# Fitting a minibinder to a strand edge of 4-hydroxybenzoyl-CoA thioesterase

An exposed β-strand edge offers backbone hydrogen bonds that many sequences could satisfy, so a specific partner must also fit the mixture of greasy and charged side chains around it. This was the problem posed to an 89-residue minibinder by 4-hydroxybenzoyl-CoA thioesterase from Gammaproteobacteria. All structures and outcomes here were computed by a structure prediction model, and none was measured experimentally.

Target: MITVRRKVLFGDCDPAGIVYTPRFSNFALEATHDALSDLFGGPAITTMQQRGFVTPVRAFNLEFLTPVTWDQELEIKVSVSRVGNQSFTLEVKAYLNPDQLAFTATITYVTLSVETKEKISLPEWLRSALSKSAAR

Starting binder: GELFSITVRIGGFTLKIYVDENFVIVEIYDNKNNSILYKSKFKLEELFKDNGYEYYSKDDEFLYEFQLEHMLFDIFERLIEYVKREYLS

In silico complex, binder last:
């Protein structure tokens, strides 16, 4: 589990200064990529490709709770919620402050082999890293 | 396994887009009244074409998966804004 801080930018917002609602999906996905990079000790996408696999999104769930305005900063906590055979699910909780969630999300990624282009079991090092993170 | 899906809960509504065989299903549920407000079924290949994406050969499954992901999020973005405008404004 890691915490990512994301400052809301003018470009994230509509003319009234409210974050354009679909932008929250980008915030969630960015945060999960940051969490995976932290877990891998290097850039997530490059690391996975070099090790022969990629992880496209298979399921995405989002609950919008509180509007967010520009110049606010989100504290985004990412945790592992499930480790499957060929997939894993990360949970995202984005806070405006300790008592107020802006949104929550879950993202399920599947593992595909770069070589065969088919779903594969999670590589053991990935399974181990995710499982250790989930146990905390 | 599981079919690609995107689900969002906003303002008492549930919006869902998912792939079923060669079709994309789009649904809007009113959670308060337990009712379906909208449900439509689109042929996947036609949806790719209509949204400016290439529907391409089996030889490039990675491009297919990434374009599917991007297309469904693009459609989903429009769906969220529709629901906000029609039911939450």
């Amino acid at each position: 589990m890691i915490t990512v801080r994301r400052k809301v930018l003018f470009g994230d917002c509509d003319p009234a200064g409210i974050v354009y609602t679909p932008r929250f999906s980008n915030f969630a996905l960015e945060a999960t990529h940051d969490a995976l990079s932290d877990l891998f000790g290097g850039p997530a996408i490059t690391t996975m490709q070099q090790r022969g696999f990629v992880t496209p999104v298979r399921a995405f769930n989002l609950e919008f709770l509180t509007p967010v305005t520009w110049d606010q900063e989100l504290e985004i906590k990412v945790s592992v919620s499930r480790v499957g055979n060929q997939s894993f699910t990360l949970e995202v909780k984005a806070y405006l402050n300790p008592d107020q969630l802006a949104f929550t999300a879950t993202i399920t990624y599947v593992t595909l082999s770069v070589e065969t282009k088919e779903k594969i079991s999670l590589p053991e090092w990935l399974r181990s890293a995710l499982s250790k993170s989930a146990a905390r | 396994g599981e079919l690609f899906s995107i689900t969002v809960r906003i303002g008492g509504f549930t919006l869902k887009i998912y792939v079923d065989e060669n079709f994309v299903i789009v649904e809007i549920y009113d959670n308060k009244n337990n009712s379906i407000l909208y449900k439509s079924k689109f042929k996947l290949e036609e949806l790719f074409k209509d949204n400016g994406y290439e529907y391409y050969s089996k030889d490039d499954e990675f491009l297919y998966e990434f374009q599917l992901e991007h297309m469904l999020f693009d459609i989903f973005e429009r769906l969220i804004e529709y629901v906000k405008r029609e039911y939450l404004s």

At the start, the binder's first strand paired with target R58 through F64. Its second helix ran across the target, from V54 and K117 past F60 to Y20, T21 and P22.

## 1. R9Y

R9Y was computed to be unfavorable. On the binder's first strand, arginine had made backbone hydrogen bonds with target L62 and F64 while resting against E63. Tyrosine kept only the L62 pairing, suggesting that a flexible, positive side chain better suited this acidic neighbor.

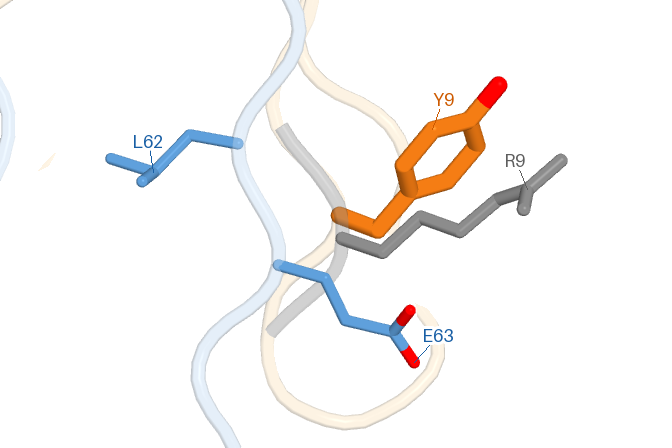
R9Y beside target L62 and E63, with the old side chain gray, the new one orange and target residues blue. In every panel, a dashed line is a polar contact in that particular model; the text counts only contacts that most of the models share.

## 2. I6L

I6L left predicted binding about the same. Both isomers packed from the strand against target F60, and an added contact between binder F76 and that ring brought no evident benefit. The starting design remained the running best.

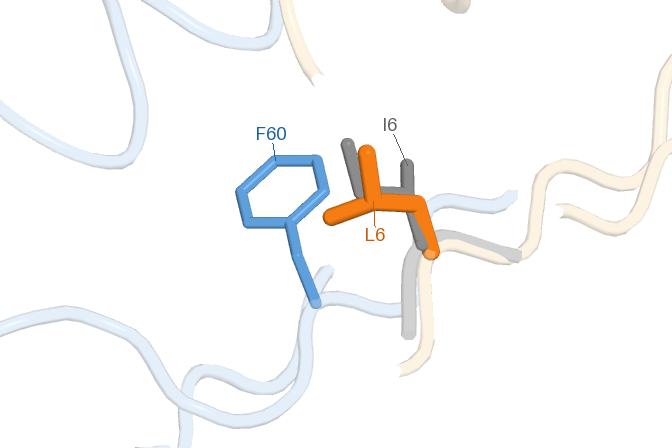
I6L beside target F60.

## 3. F4M

With F4M, the design was more likely to bind, by the model, and became the running best. In the loop before the strand, methionine touched target V57 and R58, as phenylalanine had. Elsewhere, binder T7 gained a hydrogen bond to target N61, and binder F76 reached target S25 and L62. The flexible side chain may have let the surfaces settle together.

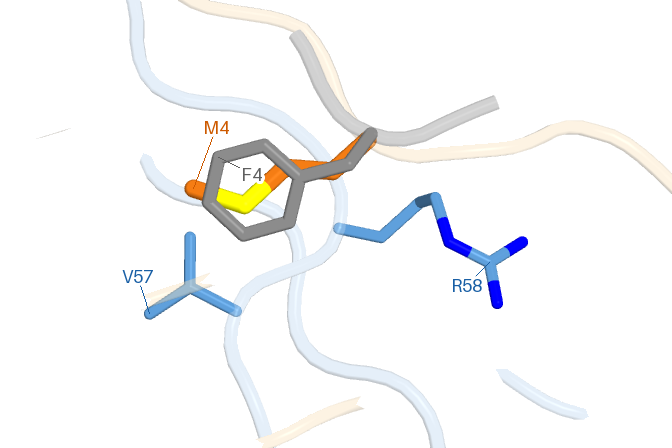
F4M beside target V57 and R58.

## 4. G11Y

G11Y was computed to be favorable and was carried forward. Glycine, just past the strand, had no persistent contact, whereas tyrosine packed on target F64. Covering that aromatic side chain probably outweighed the loss of binder T7's hydrogen bond to target N61.

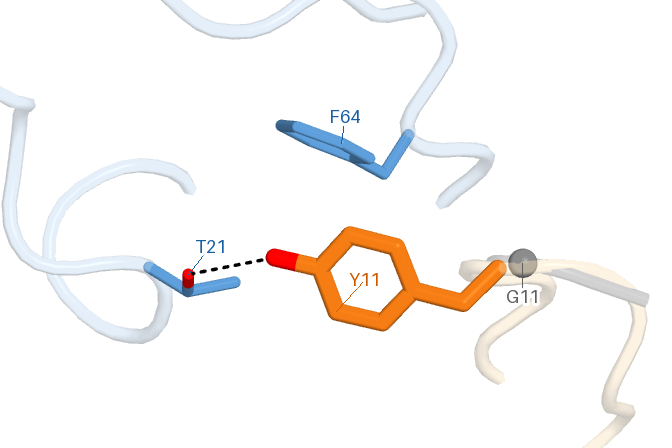
G11Y with target T21 and F64.

## 5. E65M

The model found E65M essentially neutral, so glutamate stayed. From the second helix it had packed on target P56 and L112, while methionine touched only P56. A greasier side chain was no automatic gain, even beside nonpolar residues.

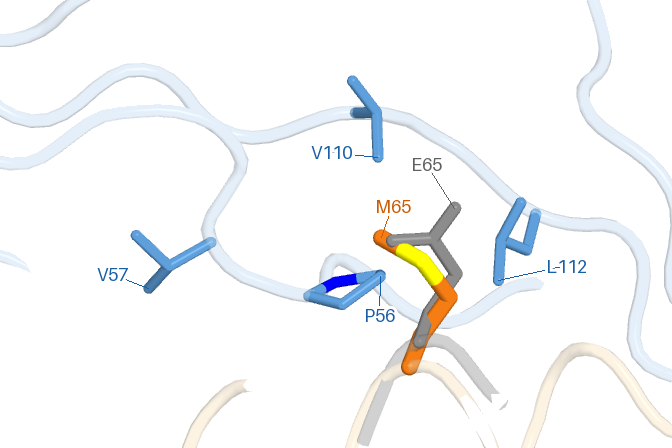
E65M with target P56, V57, V110 and L112.

## 6. M4W

M4W made binding less likely, by the model. Tryptophan retained methionine's contacts with target V57 and R58 and added a hydrogen bond to the V57 backbone, so the contacts did not explain the decline. As methionine had also surpassed phenylalanine, rigid bulk may fit poorly here.

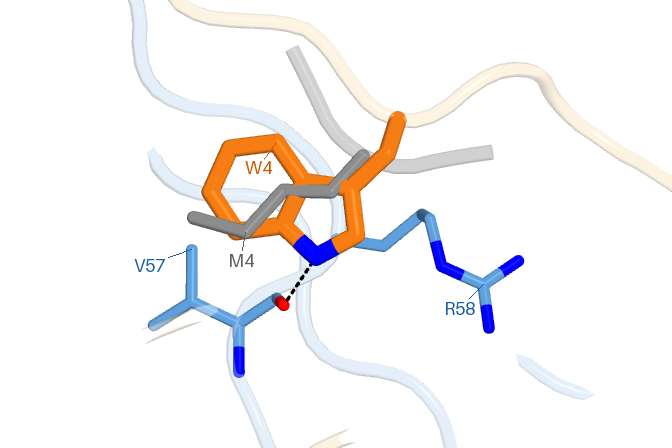
M4W beside target V57 and R58.

## 7. F66I/I80V/E81K

Together, the helix substitutions F66I/I80V/E81K were computed to be unfavorable. Isoleucine lost the phenylalanine's packing on target V54 and P56. Valine still touched target T21 and P22, and lysine still touched Y20. The uncovered nonpolar patch was a plausible cause, though the shortening at 80 and charge reversal at 81 could also have mattered.

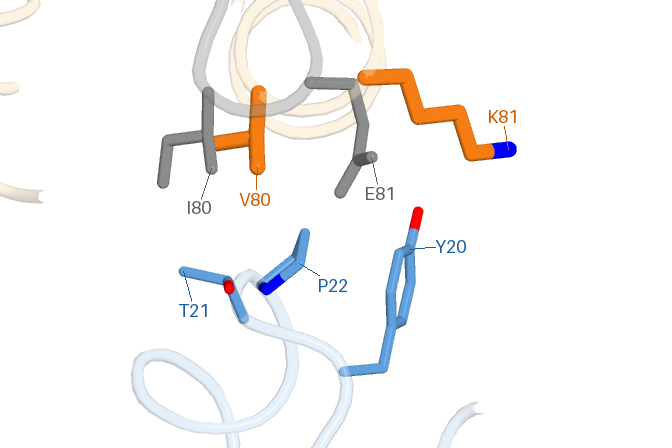
I80V and E81K with target Y20, T21 and P22.

## 8. Y11L/E65G/E77R

The Y11L/E65G/E77R design was less likely to bind, by the model. Leucine maintained contact with target F64, and arginine with target P22, but glycine lost target L112 and only grazed P56. Glycine also tends to destabilize helices, although its effect could not be separated from the others.

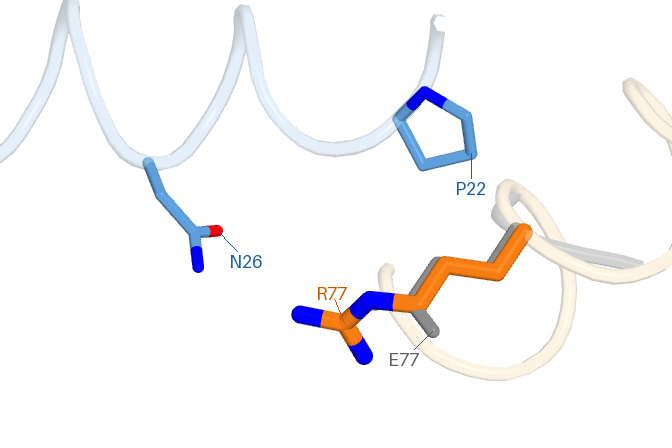
E77R with target P22 and N26.

## 9. V8F/R9K/E81N

V8F/R9K/E81N proved favorable in the computation, and all three entered the running best. Valine had touched only target L62, whereas phenylalanine also reached T21 and F64. Lysine preserved the strand pairing and packing on target E63, without arginine's salt bridge. Asparagine added a hydrogen bond to target Y20, and binder T7 regained its bond to target N61. Fuller packing and the added polar contacts may both have helped, but no substitution was tested alone.

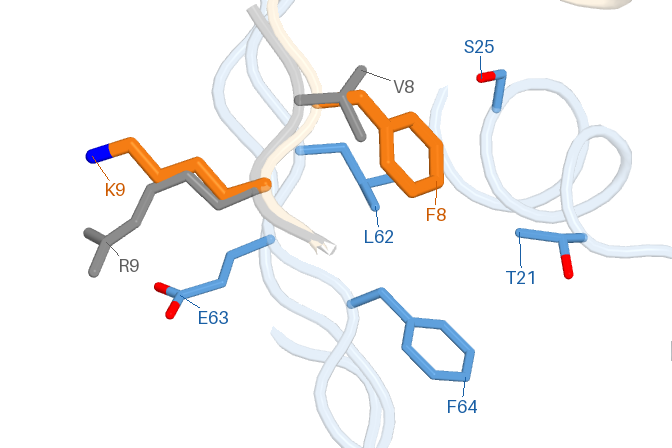
V8F and R9K with target T21, S25, L62, E63 and F64.

## 10. F62V

By the model, F62V made the design more likely to bind, and it was kept. Early in the second helix, valine retained target V54 and K117 but exchanged V114 for L112, while binder D60 came against K117. The smaller side chain perhaps allowed this end of the helix to sit more snugly.

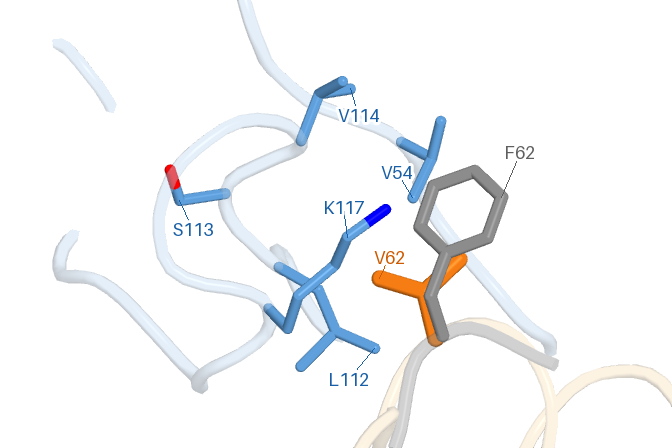
F62V with target V54, L112, S113, V114 and K117.

## 11. L3V

L3V made no appreciable computed difference and was not retained. Either loop residue only brushed target R58. Binder F8 gained target F60, while it and binder K84 lost packing on target T21, with little net effect.

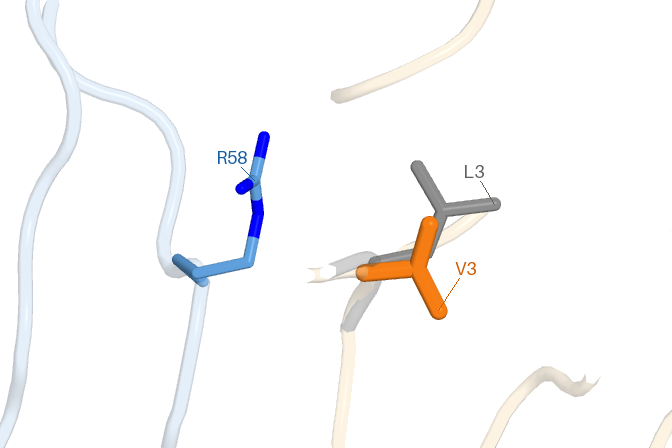
L3V near target R58.

## 12. E2D/F73M/I80Y

The computed effect of E2D/F73M/I80Y was unfavorable. Aspartate, in the opening loop, added salt bridges to target R58 and K119, and methionine replaced the ring against target F60. Tyrosine kept target T21 and P22, reached Y20 and hydrogen-bonded to T21, while binder K84 lost its hold on T21. Displacement of K84 or poorer coverage of F60 might have offset the new bonds.

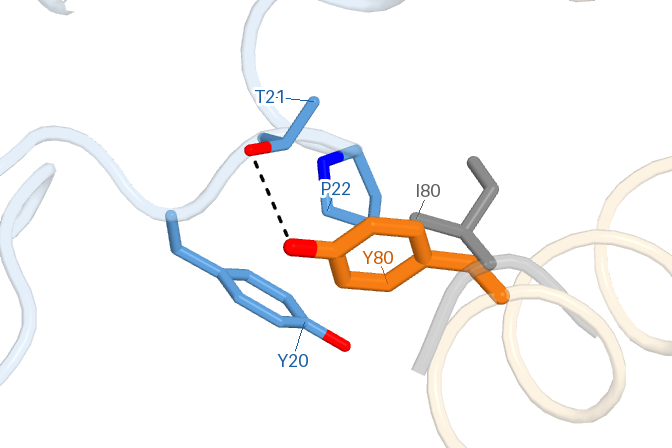
I80Y with target Y20, T21 and P22.

## 13. T7V

With T7V, binding was about equally likely, by the model, and threonine stayed. Valine preserved the backbone pairing with target F60 and L62 and the packing on N61, losing only the hydrogen bond to N61. That hydroxyl apparently contributed little.

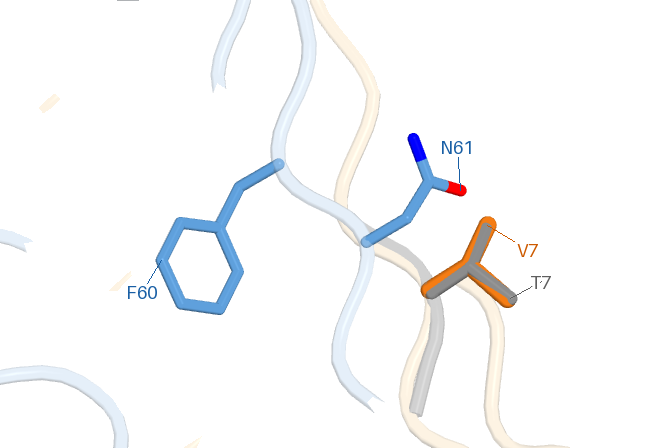
T7V beside target F60 and N61.

## 14. M4Y/Y11I/E77W

M4Y/Y11I/E77W was computed to be strongly unfavorable. Tyrosine at 4 made the same contacts as the earlier tryptophan. Isoleucine abandoned target F64 and merely grazed L65. Tryptophan at 77 kept target P22 and reached S25, but lost glutamate's hydrogen bond and packing with Y20. Binder I80, N81 and K84 also lost packing nearby, although binder E61 gained target E118 and K119. The damage may have been shared among the substitutions.

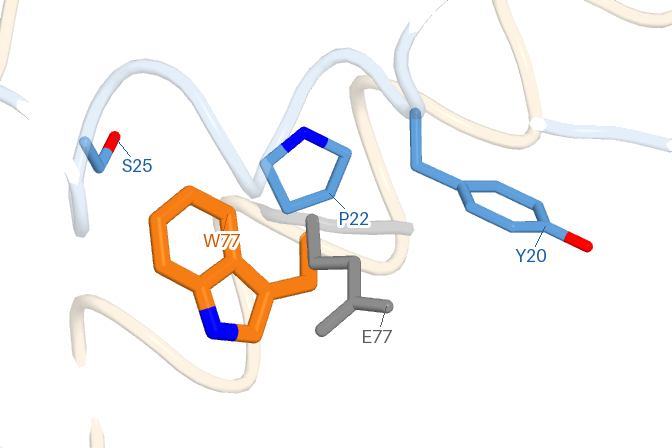
E77W with target Y20, P22 and S25.

## 15. S5Q

S5Q was neutral in the prediction and was set aside. Glutamine kept serine's backbone bonds to target R58 and F60 and added packing on A59, while binder F73 reached target L29. This strand position seemed to work mainly through its backbone.

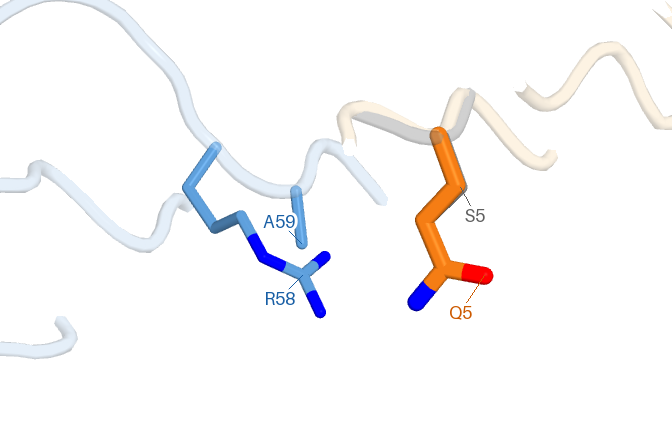
S5Q beside target R58 and A59.

## 16. E2Q

The likelihood of binding, by the model, hardly moved with E2Q, leaving the running best unchanged. The backbone hydrogen bond to target R58 persisted and glutamine added packing there, while binder K84 lost packing on target T21. The negative charge appeared dispensable.

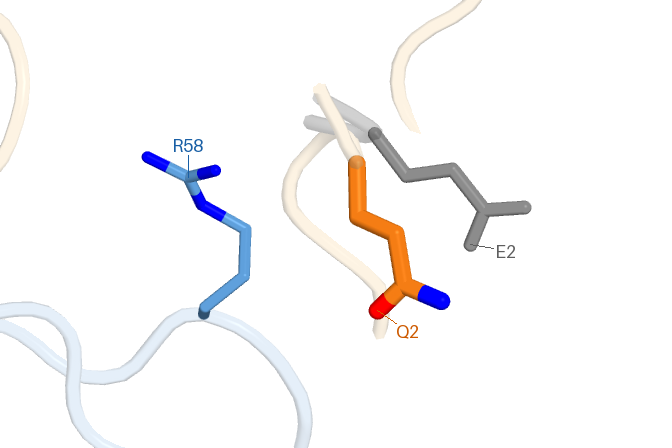
E2Q beside target R58.

## 17. F73V

F73V left the design far less likely to bind, by the model. Phenylalanine had extended from the middle of the helix onto target F60, whereas valine made no lasting target contact. Removing the ring probably left a hydrophobic gap, and valine's weak helix preference may have added to the cost.

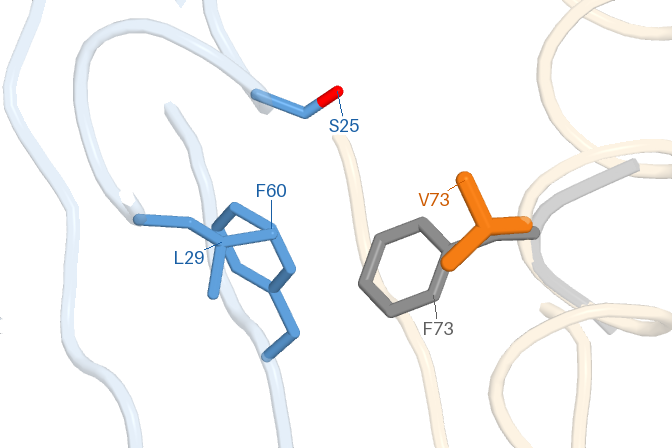
F73V with target S25, L29 and F60.

## The final design and what the target wants

The best design overall was the tenth, carrying F4M/V8F/R9K/G11Y/F62V/E81N. It was far more likely to bind than the start, by the model, and its interface was predicted with confidence.

Final binder: GELMSITFKIYGFTLKIYVDENFVIVEIYDNKNNSILYKSKFKLEELFKDNGYEYYSKDDEVLYEFQLEHMLFDIFERLINYVKREYLS

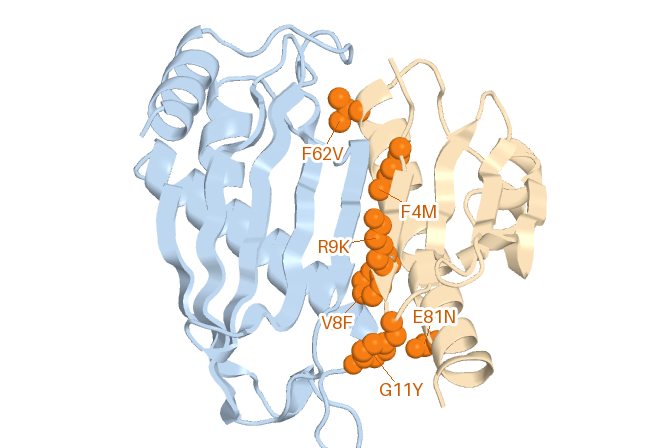
The whole final complex, with the target pale blue, the binder pale orange and side chains that differ from the start as orange spheres.

The predictions favored backbone pairing of binder positions 5, 7 and 9 with the target's strand edge, flanked by hydrophobic packing. The clearest side-chain preferences were phenylalanine at 73 against target F60, tyrosine at 11 against target F64, flexible methionine at 4 and compact valine at 62. Position 6 accepted either isoleucine or leucine, and positions 2, 3, 5, 7 and 65 tolerated the single substitutions tried.

Evidence from combined substitutions, and therefore less certain, favored phenylalanines at 8 and 66, a positive residue at 9 beside target E63, and polar E77, N81 and K84 around I80, facing target Y20 to P22. The predictions argued against shrinking 73, placing aromatic rings at 4 or tyrosine at 9, and assuming that an extra hydrogen bond or salt bridge would make up for a poorer fit.